The target is a DUF6155 family protein from Paenibacillus.

Target sequence: MLKLSNSTIKKHLKNLTREELEAEILNMTKIYPIIQEHYFSILFPDSEEVLDKYKKIIEKELVHKGEILRYQIMKQAIKDFSNVSTNKGQIAELMIFTVECGVDFTLSYGDIDDEKSGGFGDGMMELYSDYLGYLEEEDPK

Starting minibinder sequence: MKTVPVRVPVRDKDGKERTLDLNVPLDLDYGEGVREFVERSIEEKLGEKLSDERQLRVNAKVTRALFKARMAEQ

A model of the two together, with the target as the first chain:
Amino acid sequence: MLKLSNSTIKKHLKNLTREELEAEILNMTKIYPIIQEHYFSILFPDSEEVLDKYKKIIEKELVHKGEILRYQIMKQAIKDFSNVSTNKGQIAELMIFTVECGVDFTLSYGDIDDEKSGGFGDGMMELYSDYLGYLEEEDPK
Amino acid sequence: MKTVPVRVPVRDKDGKERTLDLNVPLDLDYGEGVREFVERSIEEKLGEKLSDERQLRVNAKVTRALFKARMAEQ
Repeated sequence: MLKLSNSTIKKHLKNLTREELEAEILNMTKIYPIIQEHYFSILFPDSEEVLDKYKKIIEKELVHKGEILRYQIMKQAIKDFSNVSTNKGQIAELMIFTVECGVDFTLSYGDIDDEKSGGFGDGMMELYSDYLGYLEEEDPK
Repeated sequence: MKTVPVRVPVRDKDGKERTLDLNVPLDLDYGEGVREFVERSIEEKLGEKLSDERQLRVNAKVTRALFKARMAEQ
């Protein structure tokens, strides 16, 4: 696996002018959507545009996946958004929204008390409990 | 007391789709406070108790709305 040290990267950056650094960053925002999203979050921390994108990802991915993959996709989307967003309140909101979507999906197919669909509902209760802890840290009474 | 309005689609015990129109107090505790509020609201408005999983759906929607409303006031 390729790895660059921070010192190696920093040596490259020290050879660049201010204008070259700006151009390099701007080019990265054009190439890499996550970097553009990160700068959007920095500049507009109260905007819900990036949050709404990740909500739609979660909504769409749950429909087309088996139970185990849904759980992994939900956790990965939250991880990806937490790396992009500077708004911790929105990260907490996405966590609870994800539980809401998971529970809504399960209930829509009428398998709530069916032992054949067993583990996903219990998994959502566990996630809800875990994510409440995160909310309480961001909004302590 | 300040509240935030929340509309939650649910199915009652007969499978009929209903809408709960809740006025959620902004001073509820996350977790148990929300759970108790939702449980009372469902019993009052539908005359029944939902299963744990169906109550979780309402709890999650109320919790998200509560959190969003409280963050907006800061």

All structures and binding effects described here are computed rather than measured.

The first variant carries the binder mutations Asp29Ile, Lys68Gly and Arg70Gln. Asp29, in a loop, forms a salt bridge with target Lys141. On helix 2, Lys68 pairs with target Glu48 and Arg70 with target Asp139. This variant should bind about as well as its parent sequence, the starting design, which is retained. The binder shifts: Ile29 meets target Leu135, Gly68 makes no lasting contact, and Gln70 only grazes target Asp139. New nonpolar contacts may offset the lost salt bridges.

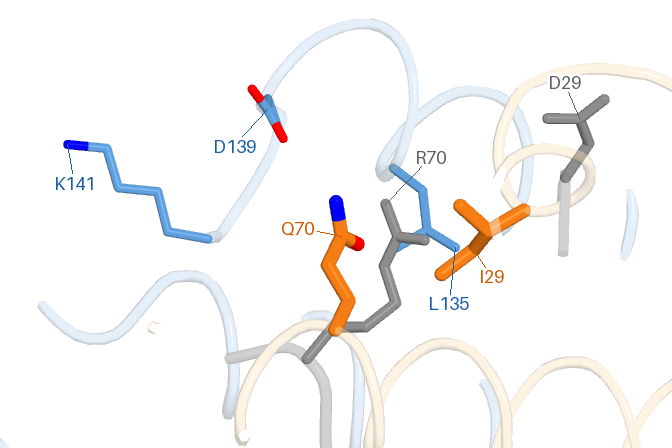
Arg70Gln and Asp29Ile near target Leu135, Asp139 and Lys141, with old side chains in gray, new ones in orange and target residues in blue. The close-ups each come from a single predicted structure, whose polar contacts are dashed; the discussion ignores those that don't recur across predictions.

Asp29Ser is next combined with Leu56Ala and Arg64Lys, both on helix 2. Leu56 rests against target Val103, Met124, Met125 and Tyr128, while Arg64 lies over target Ile96 and Phe97 and pairs with Glu93 and Glu100. The change is predicted to hurt binding, and no reliable bound structure emerges. Shortening leucine to alanine plausibly leaves a hydrophobic patch poorly covered, although any of the three mutations could contribute.

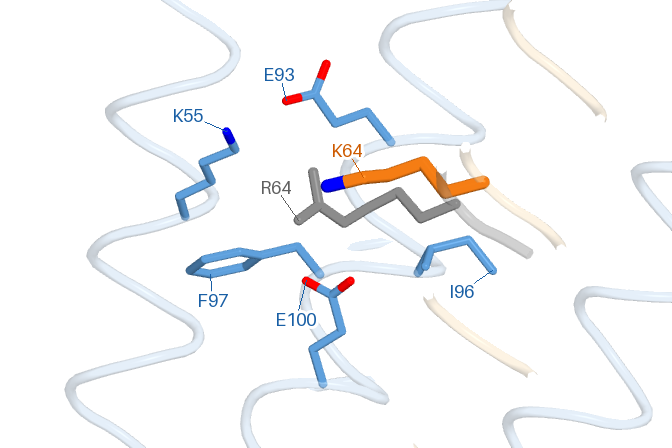
Arg64Lys with target Lys55, Glu93, Ile96, Phe97 and Glu100.

Arg70Gly alone removes a side chain that contacts target Asp139 and Lys141. Benchmarked against the parent sequence, the variant ranks lower for predicted binding, and its placement is uncertain. Glutamine was tolerated here alongside other mutations, so the missing salt bridge may be only part of the explanation. Glycine also gives up all side-chain contact and may loosen this turn of the helix.

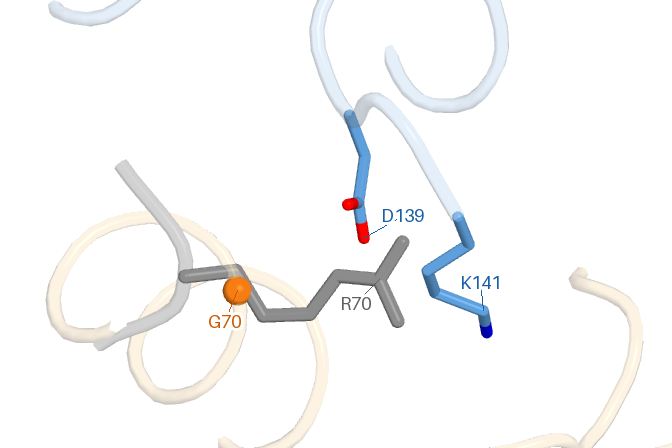
Arg70Gly with target Asp139 and Lys141.

Another variant combines Val34Met, Leu56Ile and Arg57Tyr. Val34, on helix 1, just reaches target Tyr128, and Leu56 covers the hydrophobic patch around that residue. Arg57, on helix 2, lies along target Val103 and Leu107 and pairs with Asp104. The variant should bind less tightly than the parent sequence. Without a dependable model of the complex, the cause is open: tyrosine cannot keep the salt bridge, and the branching of isoleucine may fit the patch poorly.

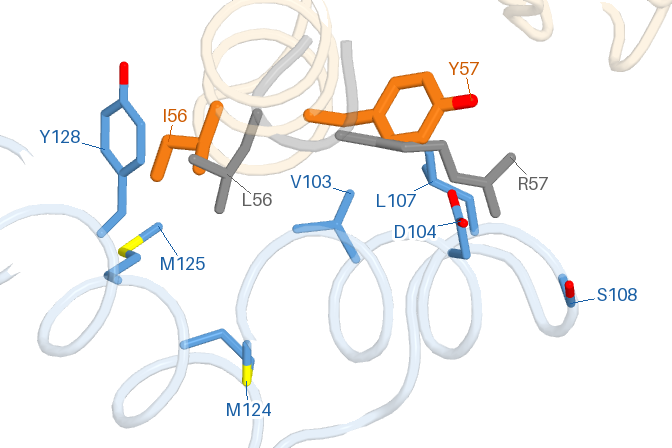
Leu56Ile and Arg57Tyr with target residues including Val103, Asp104, Leu107, Met125 and Tyr128.

Asp29Glu and Tyr30Asp alter adjacent loop residues. Asp29 pairs with target Lys141, while Tyr30 lies against target Leu135, Glu136 and Asp139 and hydrogen bonds to the last of these. The change is expected to weaken binding, and the binder cannot be placed with confidence. A likely reason is that Asp30 replaces a broad ring with a negative charge beside two target carboxylates.

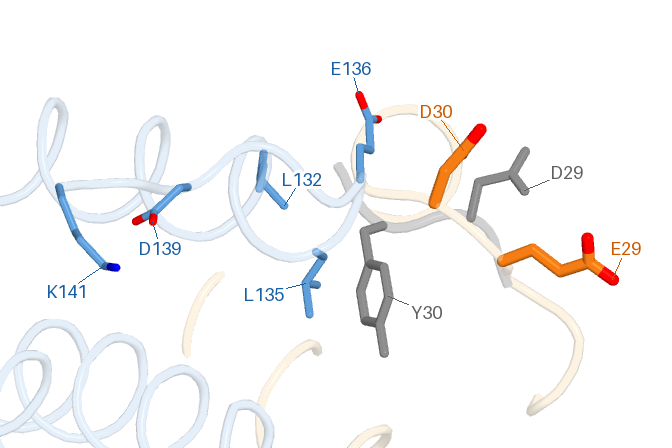
Tyr30Asp and Asp29Glu with target Leu132, Leu135, Glu136, Asp139 and Lys141.

Tyr30Leu is tested with Lys61Glu and Thr63Ile on helix 2. Tyr30 hydrogen bonds to target Asp139, Lys61 pairs with target Glu100, and Thr63 touches target Ile96 and hydrogen bonds to Tyr128. Compared with the parent sequence, this variant ranks lower for predicted binding. In the shifted complex, Leu30 keeps the tyrosine's neighbors and Ile63 contacts target Tyr128, but neither side chain can hydrogen bond. Glu61 now faces target Glu100, probably turning an attraction into a repulsion.

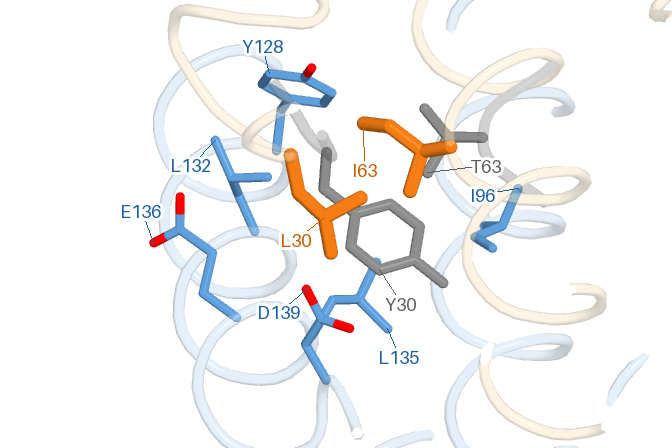
Tyr30Leu and Thr63Ile with target Ile96, Tyr128, Leu132, Leu135, Glu136 and Asp139.

Glu53Ala and Arg64Tyr replace two charged residues of helix 2. Glu53 touches target Met125 and sits near the like charge of Asp122. Arg64 pairs with target Glu93 and Glu100 but also lies close to the positive Lys55. The variant should bind more tightly, and it becomes the parent sequence. The binder settles differently, with Ala53 against target Thr106 and Phe120. Tyr64 covers target Ala92 and Ile96 and makes a backbone hydrogen bond with Tyr131. Relief of two repulsions and the added aromatic packing could both contribute.

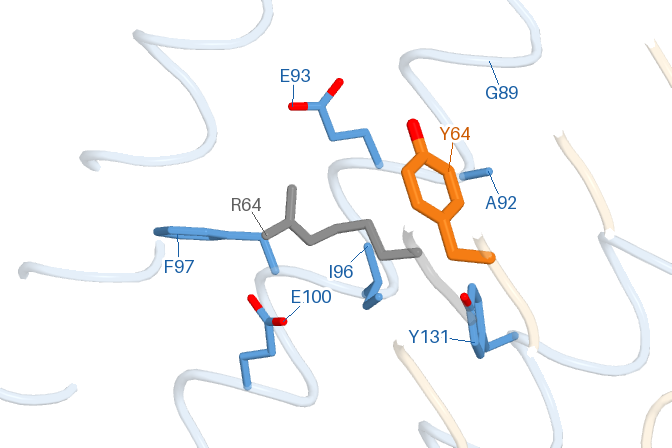
Arg64Tyr with target residues including Ala92, Glu93, Ile96, Glu100 and Tyr131.

Tyr30Thr, Leu56Met and Arg70His are introduced on this new background. Tyr30 still lies against target Leu135, Glu136 and Asp139, Leu56 now contacts target Phe120 and Tyr128, and Arg70 pairs with target Asp139. The change is predicted to hurt binding severely, and no trustworthy complex is obtained. Threonine is much smaller than tyrosine and histidine is mostly uncharged, so both contacts with target Asp139 may be lost. The effect of Met56 cannot be separated out.

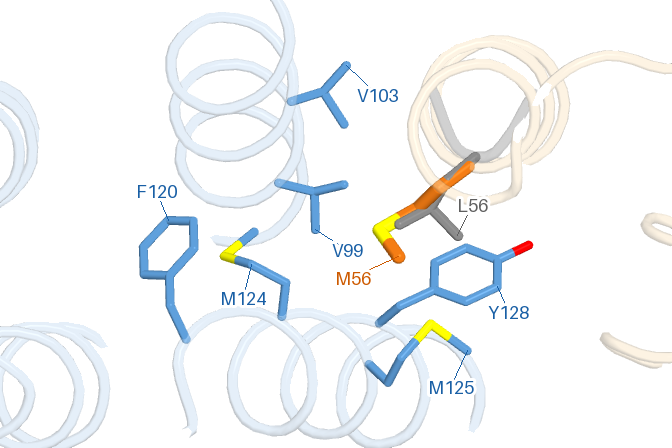
Leu56Met with target Val99, Val103, Phe120, Met124, Met125 and Tyr128.

Gly31Ser adds a small side chain on helix 1, where glycine only brushes target Leu132. Against the parent sequence, the variant ranks higher for predicted binding, and Ser31 is carried forward. Serine makes equally slight contact, but binder Thr63 gains a hydrogen bond to target Tyr131 and binder Phe67 reaches target Ala92. The benefit therefore seems indirect, perhaps because serine restricts the backbone and helps seat the neighboring helix.

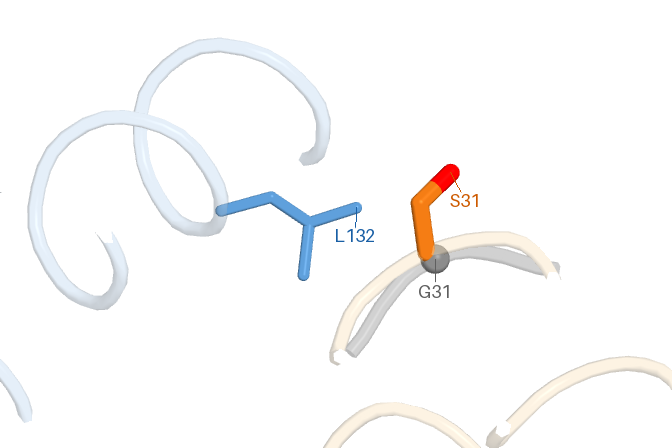
Gly31Ser with target Leu132.

Ala53Pro, Thr63Ala and Phe67Met all fall on helix 2. Ala53 lightly touches target Val103 and Leu107, Thr63 contacts target Tyr131 and Leu132, and Phe67 lies among target Ala92, Leu135 and Glu138. The variant should bind far less tightly than the parent sequence. Pro53 meets target Thr106 and Leu107, Ala63 loses the hydrogen bond, and Met67 no longer reaches target Glu138. Loss of the aromatic ring or a backbone constraint from proline could be responsible.

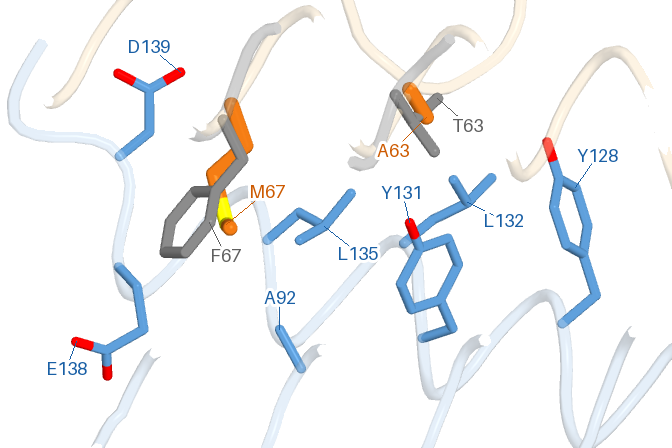
Phe67Met and Thr63Ala with target residues including Ala92, Tyr131, Leu132, Leu135 and Glu138.

Asp52Glu lengthens an acidic residue of helix 2 that has no persistent contact with the target. The change is predicted to be neutral for binding and is not kept. Glu52 only skims target Asp114 and Met125, which suggests that it remains too peripheral to matter.

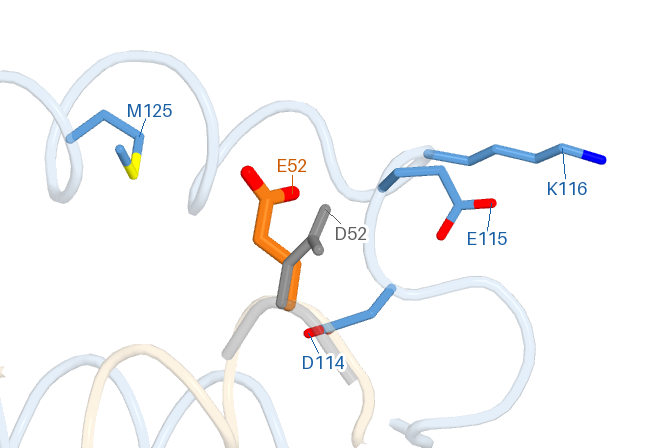
Asp52Glu with target Asp114, Glu115, Lys116 and Met125.

Asn59Lys replaces a helix 2 residue in marginal contact with target Tyr128. Benchmarked against the parent sequence, it ranks lower for predicted binding. Lys59 lies more fully against that ring, but binder Ala60 and Thr63 lose their hydrogen bonds with target Tyr131, and Ala60 leaves target Ile96. In this background, the longer side chain may gain its contact by unsettling the helix.

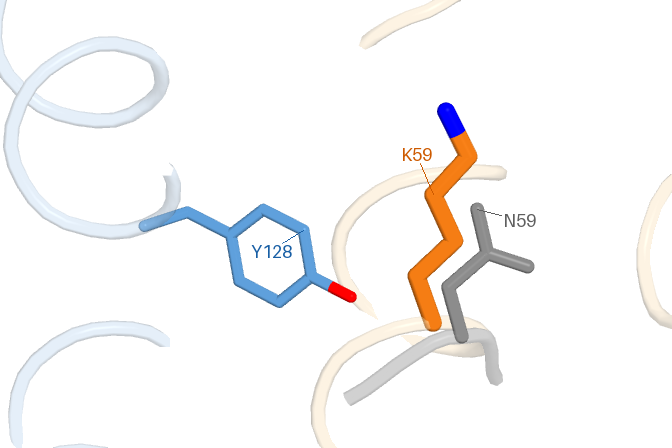
Asn59Lys with target Tyr128.

Phe67Tyr adds a hydroxyl to the ring lying among target Ala92, Leu135 and Glu138. The variant should bind about as well as the parent sequence, and phenylalanine stays. Tyr67 keeps the same neighbors, suggesting that the ring does the work and the hydroxyl adds little.

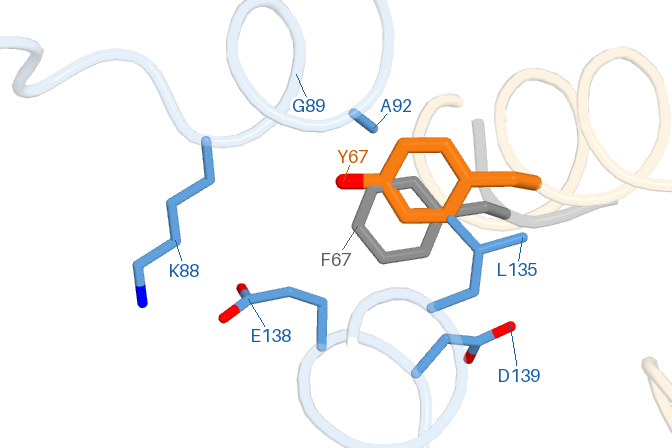
Phe67Tyr with target residues including Ala92, Leu135 and Glu138.

Asn59Lys is then combined with Arg54Glu and Lys61Arg, also on helix 2. Arg54 touches target Leu107, Asn59 grazes target Tyr128, and Lys61 pairs with target Glu100. The change is predicted to help binding, and all three mutations enter the parent sequence. Glu54 keeps the contact with target Leu107, and Lys59 stays at the fringe of target Tyr128. Arg61 both lies against and pairs with target Glu100, which also gains a salt bridge from binder Arg57. Since Asn59Lys alone was unfavorable, the gain probably comes from the other mutations or from the combination.

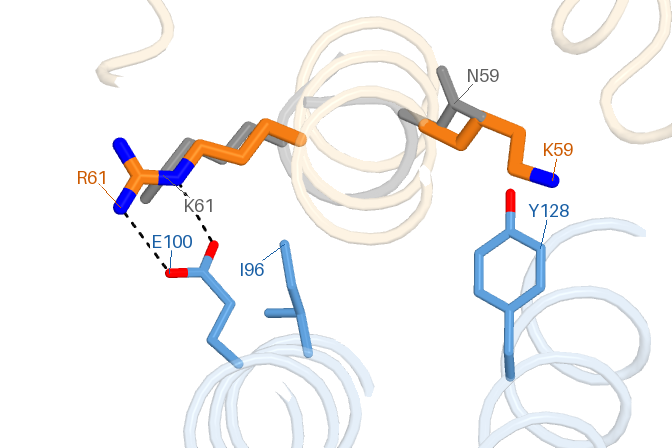
Lys61Arg and Asn59Lys with target Ile96, Glu100 and Tyr128.

Thr63Ala, now on its own, removes a side chain that hydrogen bonds to target Tyr131 and touches Leu132. The variant ranks about level with the parent sequence for predicted binding and is not adopted. Ala63 makes only faint contacts, while binder Ala60 gains one with target Tyr128. The hydrogen bond thus appears dispensable. This points to Ala53Pro or Phe67Met in the earlier large loss, although the background has since changed.

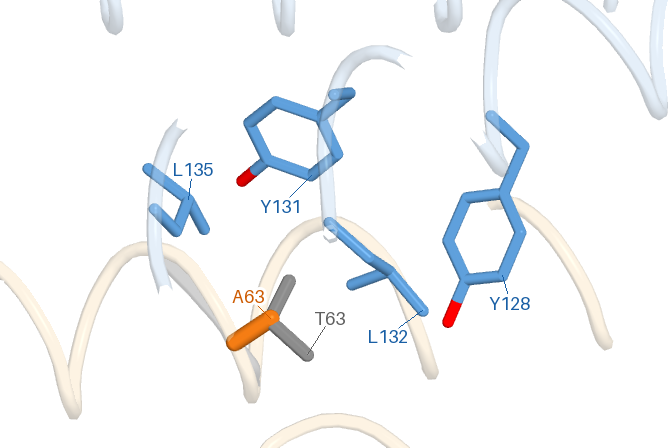
Thr63Ala with target Tyr128, Tyr131, Leu132 and Leu135.

Glu48Lys reverses a charge in a binder loop that makes no lasting contact with the target. The variant should bind about as tightly as the parent sequence, which is unchanged. Lys48 also stays clear of the target, presumably too far away for its charge to matter.

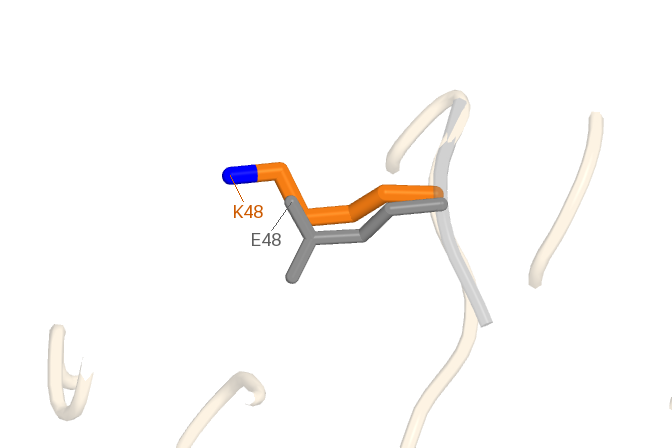
Glu48Lys, with no target residue close enough to be drawn.

Tyr30His, Ser51Ile and Arg61Asn are made together. Tyr30 lies against target Leu135, Glu136 and Asp139, Ser51 in a loop brushes target Leu107, and Arg61 pairs with target Glu100. The change is expected to hurt binding. His30 keeps the hydrogen bond to target Asp139 but loses the packing against it, and Ile51 adds contact with target Leu107. Asn61 offers target Glu100 only a hydrogen bond. The smaller ring and the lost salt bridge are both plausible causes.

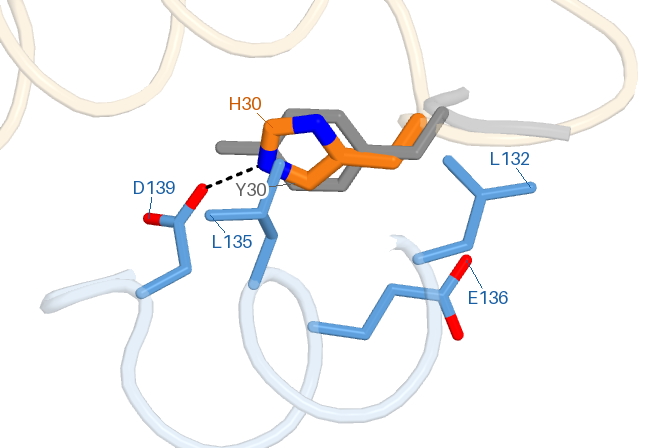
Tyr30His with target Leu132, Leu135, Glu136 and Asp139.

Lys59Leu and Arg61Ile put hydrophobic side chains in place of a lysine that grazes target Tyr128 and an arginine paired with target Glu100. Against the parent sequence, the variant ranks lower for predicted binding. Leu59 rests on target Tyr128, but Ile61 scarcely reaches target Ile96 and Glu100, and binder Arg57 also loses its salt bridge to Glu100. Leaving this carboxylate without either partner probably outweighs the added packing.

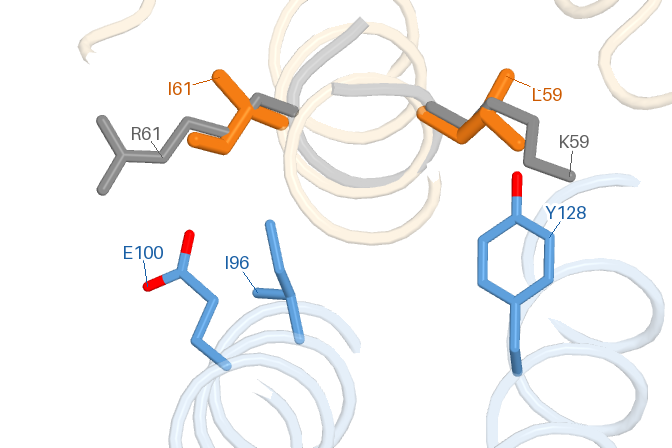
Arg61Ile and Lys59Leu with target Ile96, Glu100 and Tyr128.

The best design carries Gly31Ser, Glu53Ala, Arg54Glu, Asn59Lys, Lys61Arg and Arg64Tyr. It is predicted to bind far better than the starting design, and its interface is modelled with confidence.

Final sequence: MKTVPVRVPVRDKDGKERTLDLNVPLDLDYSEGVREFVERSIEEKLGEKLSDAEQLRVKARVTYALFKARMAEQ

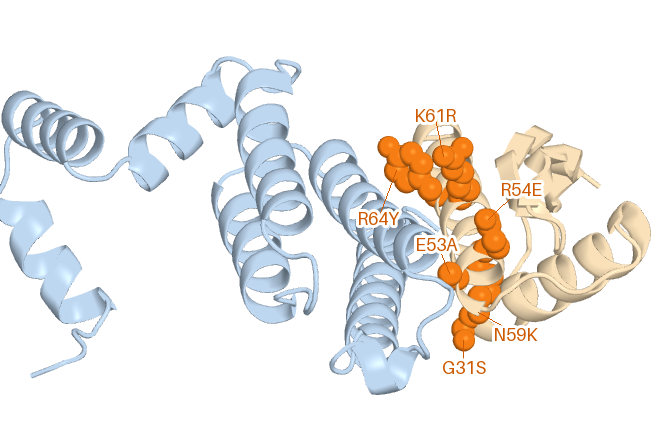
The final complex, with the target in pale blue, the binder in pale orange and side chains that differ from the start as orange spheres.

The predictions favor a binder helix that lays nonpolar side chains along the target's helices and offers positive charge to the acidic residues beside them. Binder Leu56 covers target Val99, Val103, Met125 and Tyr128, and the small Ala60 sits against target Ile96. Tyr64 covers target Ala92 and Ile96, while phenylalanine or tyrosine at binder position 67 fits against target Ala92 and Leu135. Binder Arg57 and Arg61 pair with target Glu100, Arg57 also with Asp104, and Arg70 with Asp139. Outside this helix, the predictions favor Tyr30 against target Leu135, Glu136 and Asp139, and serine over glycine at binder position 31.

Every variant that replaces binder Tyr30 or Leu56, or removes the positive charge at 57 or 61, is predicted to bind less well, although each also carries other mutations. The predictions likewise argue against glycine at binder position 70, against Asn59Lys on its own, and against acidic side chains facing the target's carboxylates. Binder positions 48, 52 and 63 appear more forgiving, each accepting a single substitution with little predicted effect.